The starting design is an 89-residue minibinder against a DUF4265 domain-containing protein from Acinetobacter chinensis.

Target sequence: MIYHKVGVNYINLDNEDDYEWLVCVKNDQNSYKVKSLPFFINHFALDDIITVNINDISGVYICGERIQSSGSSIIRIIFYNLTTDFIDSVINYLDSLGCTCGSMAKHFYSINIPENVDYQSLEKYMNSFYISNLEYSEGCISDKHWSDMKKI

Starting design: MKKYTIIIEVDGREFKLSGEYDDEIADFYEDFSRSSAEEIEMEIAMLLFFYFPNIVSLSIEIDLEDDDPIDPEDLREFIKKIFEELEEE

Here is the predicted structure of the unmutated complex.
């Protein structure tokens, strides 16, 4: 398979322009599929289809627009309780639902939530924790997962 | 005996690993045997893109005869050799 490194511009925690680099595969002649977990950007989830602009001089691929959602969503977790058993209990549960979990540091995870996971149930699970143990934030939330939250 | 092939094309260069292993040895590599060819490709791609910032694309093909594991030491040595050759440029 042919893999491409694609840059996505965002504003970082220091309020400066920055790039997050994603691994993508070609989908069609003019589209690419996101294959690596985004940690900082809020634009995409795994398997989203995007356009790419190629810099004529450097040959660098820069993300254009999302043209198709995979139905997956992204959340990020910051752990304050850093005991291995606690972190593993949360991550193993999310993995058991079919989520893809990756970390940049012991305390910082990005989680891809596939379309088939009921987001209302996932949100309830994440909200069951005391803030002293963890916090989570929403990155990219799909239309399907927004719809899950509207069901009563 | 089971066979595997890994082909990586990067920066106009081709690297090839192929080998054989018997089923008894394959059973000892449980952790690696649970990874799909696609998961292995992704790990390799992310590693190469991170270490060599000037690389913008690469091609990886993995052919596993029966979804059996690649020897982790063979894979590790293969990746090390790729790093050494790319660093020489």

The binder's third strand and the loop before it form backbone hydrogen bonds with target M1, Y3 and K5. From its second helix, E41, M42, A45 and F49 gather around target Y3, with M42 also reaching target V23, K35 and S36. All structures and outcomes here come from computational prediction, and none has been confirmed by experiment. Each candidate mutates the running best, and its mutations carry forward only if it ranks higher.

Q: What do S59D and F83V do to the starting design?

A: They are predicted to be neutral. On the third strand, S59 only grazes target M1 and I2, whereas aspartate rests against I2. Binder L58 loses its packing with target Y3, and position 83 stays off the interface.

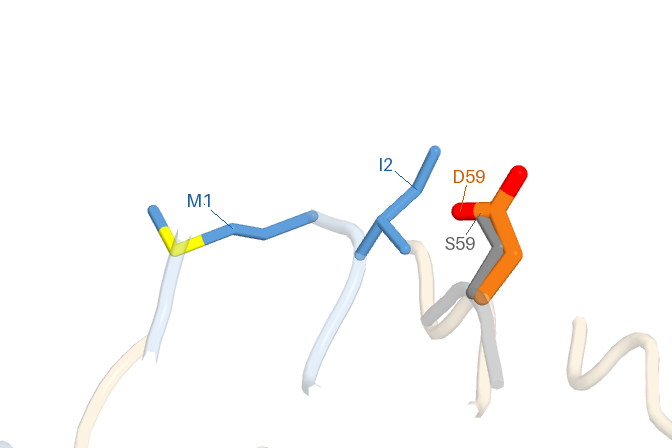
S59D beside target M1 and I2, with the old side chain gray, the new one orange and target residues blue. Here and below, any dashes link polar atoms that lie close in one sampled model; only those that persist from model to model count as bonds in the text.

Q: How does a candidate with F15Y, M42I and L58V fare?

A: It ranks higher and becomes the running best. I42 keeps target Y3, K35 and S36 but gives up V23, which binder A45 and M46 now touch. V58 retains its backbone bond to target Y3 without packing against it, and Y15 makes no lasting contact. The more compact side chains may let the helix settle better, though no single mutation can be credited.

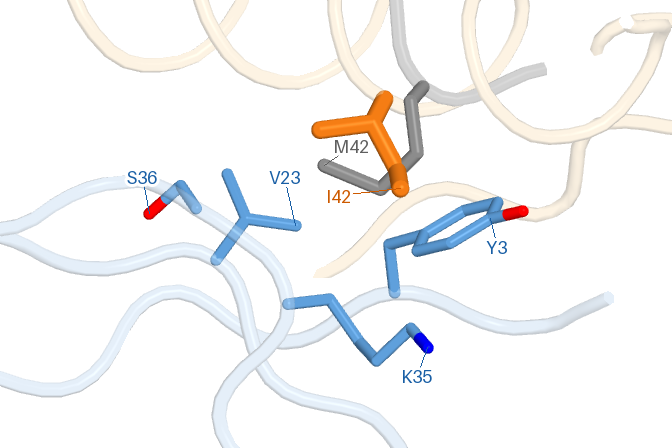
M42I with target Y3, V23, K35 and S36.

Q: What follows from F49K and S57N?

A: The pair is predicted to be strongly deleterious. F49 lay across target Y3, H4, K5 and V23, and S57 against target H4. The mutant cannot be placed reliably, so its contacts are unknown. Exchanging a well-packed ring for a charge is a plausible cause.

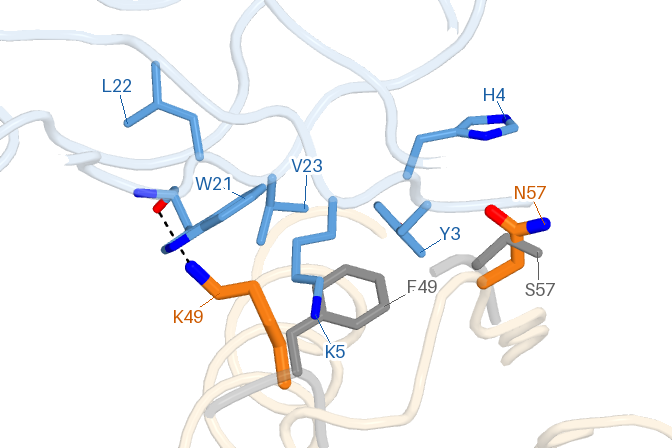
F49K and S57N with target Y3, H4, K5, W21, L22 and V23.

Q: What about S59D alone?

A: It ranks about level with the running best. The aspartate adds a hydrogen bond to the backbone of target M1 and leans on I2, but these gains may merely repay the cost of stripping water from its charge.

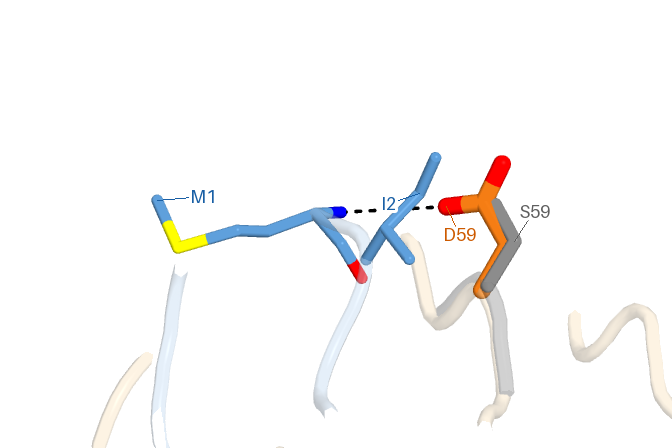
S59D next to target M1 and I2.

Q: How do M46E and L64M affect the design?

A: This candidate is expected to be a stronger binder, and both mutations are kept. Helix residue E46 touches target V23 and S36 as methionine did, while loop position 64 stays clear. The contacts leave the gain unexplained, although glutamate might suit a surface that includes the positive target K35.

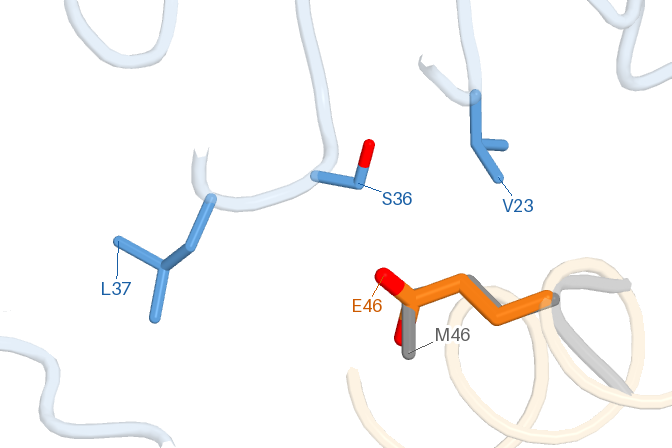
M46E with target V23, S36 and L37.

Q: Where do E41T, A45V and E61D place the design?

A: It ranks lower. T41 still touches target Y3 but lacks glutamate's hydrogen bond to it. V45 and D61 keep their partners, yet binder I42, E46 and I60 lose packing against target K35, V23 and Y3, respectively. The missing bond could matter, as could a bulkier valine propping the helix away.

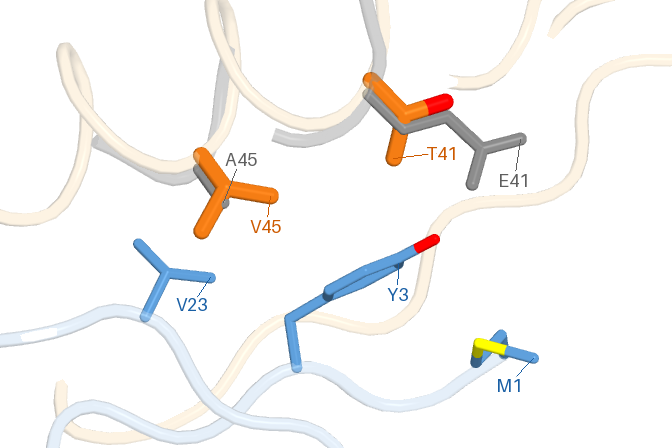
A45V and E41T with target M1, Y3 and V23.

Q: What is the effect of A45S with I55L?

A: It is predicted to be deleterious. S45 still sits against target Y3 and V23, and loop residue L55 preserves the backbone bond to target K5. With the partners unchanged, the contacts do not reveal the cause.

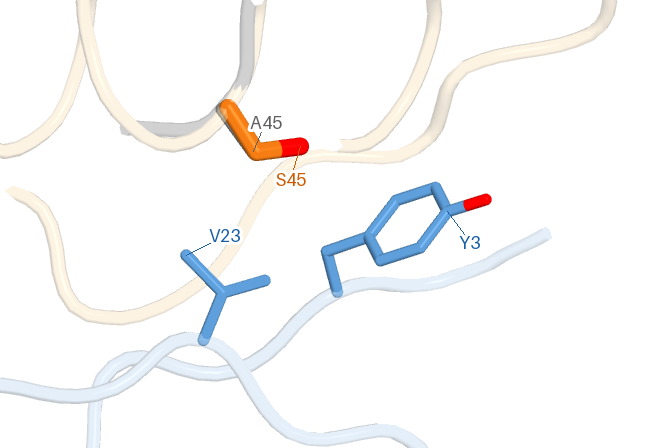
A45S beside target Y3 and V23.

Q: How does the combination of E41D, E46R and F49W compare?

A: A much weaker binder is expected. D41 and W49 keep their partners, but R46 only brushes target V23, L37 and F39. Although binder I42 gains target V23, E38 loses a salt bridge to target K35, A45 leaves target Y3, and I55 loses its bond to target K5. The larger ring or the reversed charge may displace the helix.

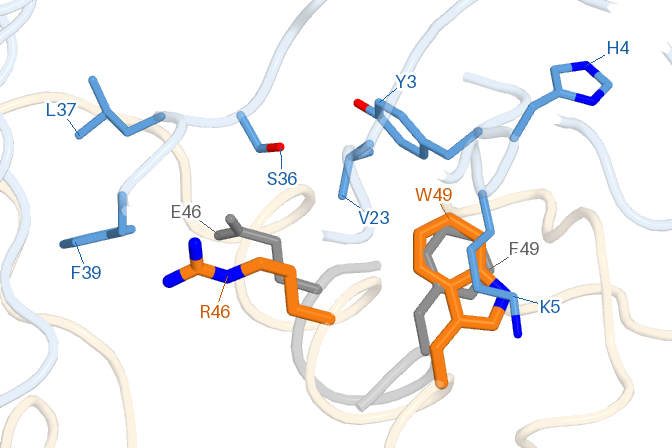
F49W and E46R with target Y3, H4, K5, V23, S36, L37 and F39.

Q: What happens with E46W and F49M?

A: The candidate ranks lower. W46 trades target S36 for M104, M49 lacks phenylalanine's contact with target V23, and binder E61 loses its hydrogen bond to target M1. A flexible methionine may fill the site less well than a flat ring, though the tryptophan could also be responsible.

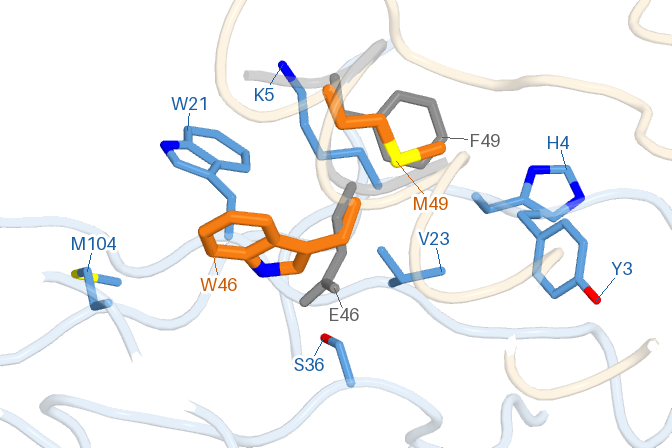
F49M and E46W with target Y3, H4, K5, W21, V23, S36 and M104.

Q: What does Y21I, on the second strand, do?

A: It is predicted to be beneficial and joins the running best. Neither side chain makes lasting contact with the target, so the interface offers no explanation. Isoleucine favors strands and might help support the binder's fold.

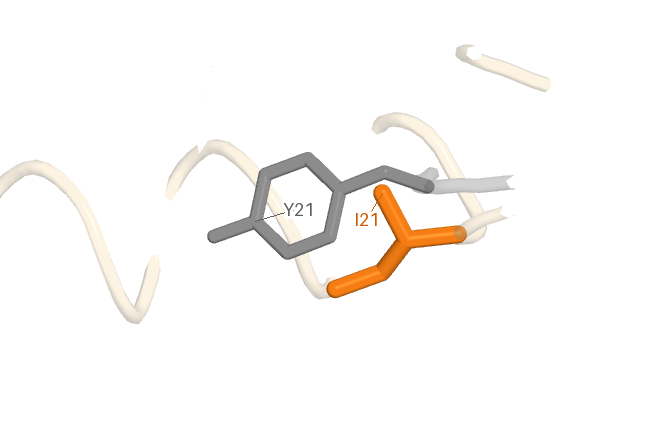
Y21I, with no target residue near enough to draw.

Q: How do E38M, I42F and A45G fare together?

A: They rank far lower. M38 touches target M1 in place of the salt bridge to K35, F42 moves from target Y3 toward V23 and S36, and G45 loses contact altogether. Binder E41 gains a bond to target M1, but E46 comes away from target V23 and S36. This suggests a shifted helix, perhaps also loosened by glycine.

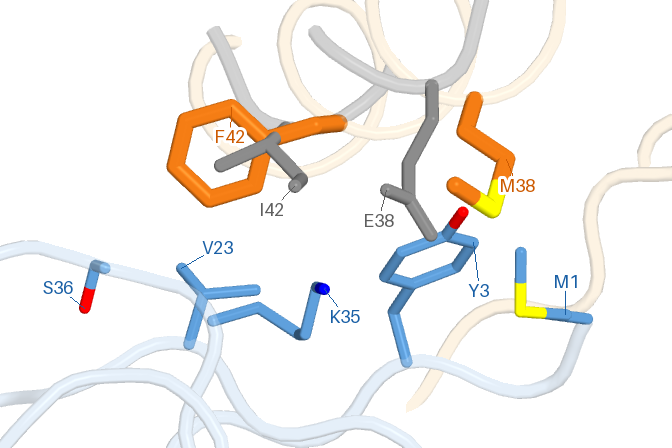
I42F and E38M with target M1, Y3, V23, K35 and S36.

Q: What comes of K16E and V56S?

A: They are predicted to be neutral. Loop position 56 bonds to target K5 backbone to backbone, which serine does just as valine did. Position 16, on the second strand, lies outside the interface.

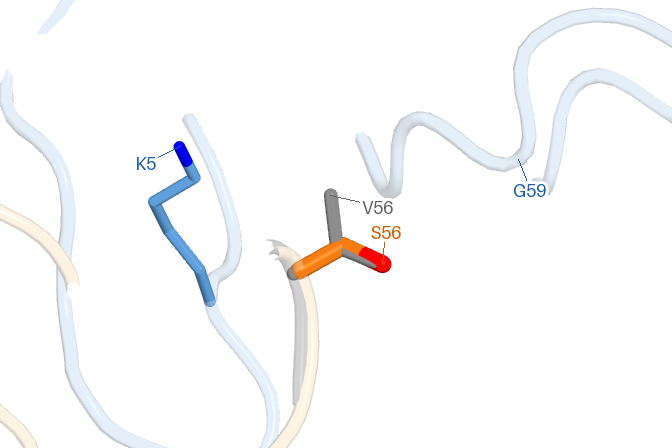
V56S with target K5 and G59.

Q: And E30P, in the first helix?

A: The ranking is essentially unchanged. Neither residue engages the target, and although proline often disrupts helices, this position appears to tolerate it.

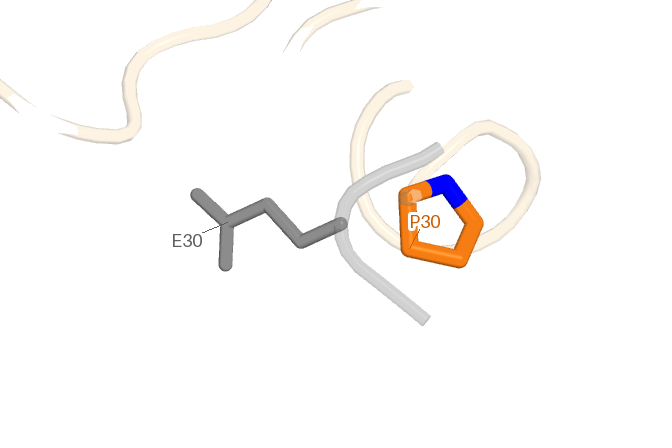
E30P, with no target residue close enough to show.

Q: What is the result of V56G, K80E and E89N?

A: Binding is expected to stay about the same. Even glycine maintains the backbone bond to target K5, suggesting that the side chain at 56 matters little. Position 80 in the third helix and position 89 at the chain's end have no steady target partner.

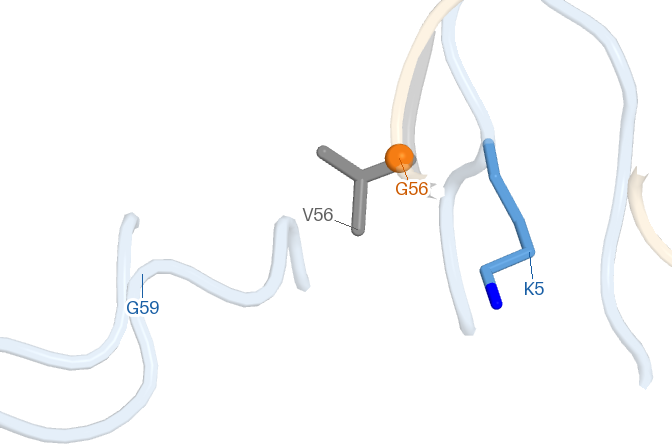
V56G with target K5 and G59.

Q: How does the design respond to E41R, A45L and F49Y?

A: It is expected to be a far weaker binder. All three original residues lay against target Y3, and no trustworthy arrangement emerges for the mutant. Enlarging them together may overcrowd this face of the helix.

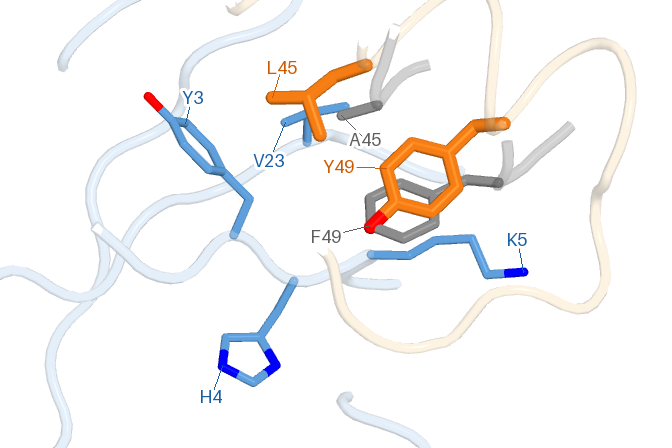
F49Y and A45L with target Y3, H4, K5 and V23.

Q: What does I55L do by itself?

A: It is predicted to be deleterious. The backbone bond to target K5 survives, so the cause may lie in how leucine's different branching fits within the binder. This mutation could account for the earlier result with A45S, leaving the serine's own effect unresolved.

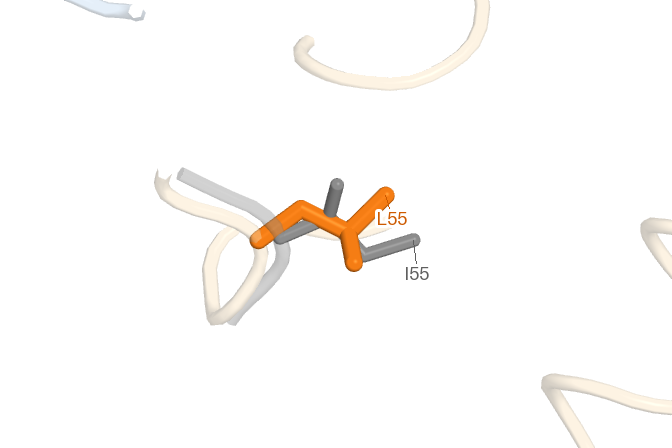
I55L, shown without target residues.

Q: What about E61R, on the third strand?

A: It ranks far lower. Glutamate hydrogen-bonds to the backbone of target M1, whereas arginine finds no lasting contact. An acid probably suits the positive amino terminus there, consistent with aspartate keeping the bond earlier.

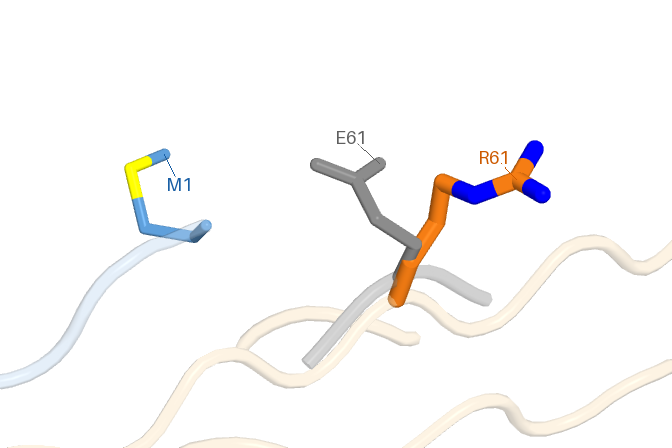
E61R beside target M1.

The overall best carries F15Y, Y21I, M42I, M46E, L58V and L64M. It ranks far higher than the start, and its interface is predicted with confidence.

Final design: MKKYTIIIEVDGREYKLSGEIDDEIADFYEDFSRSSAEEIEIEIAELLFFYFPNIVSVSIEIDMEDDDPIDPEDLREFIKKIFEELEEE

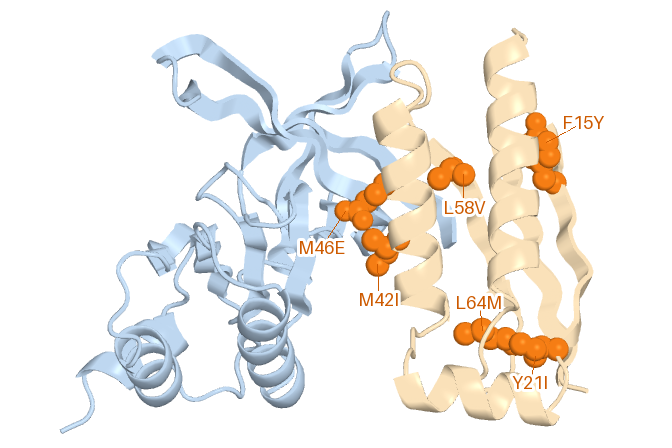
The final complex, with the target pale blue, the binder pale orange and mutated side chains as orange spheres.

The predictions favor a binder that pairs with the target's first strand through backbone bonds from P53, I55, V56, V58 and I60, with an acid at 61 to meet target M1. Isoleucine is preferred over leucine at 55, while 56 tolerates smaller residues. On the helix, they favor E38 opposite target K35, E41 hydrogen-bonded to target Y3, compact nonpolar I42 and A45 against that ring, E46 by target V23 and S36, and F49 spanning target Y3 to K5 and V23. These helix preferences are inferred from combined mutations. The changes to avoid are arginine at 61 and combinations that replace F49, alter the small A45 or remove the acids along this helix face.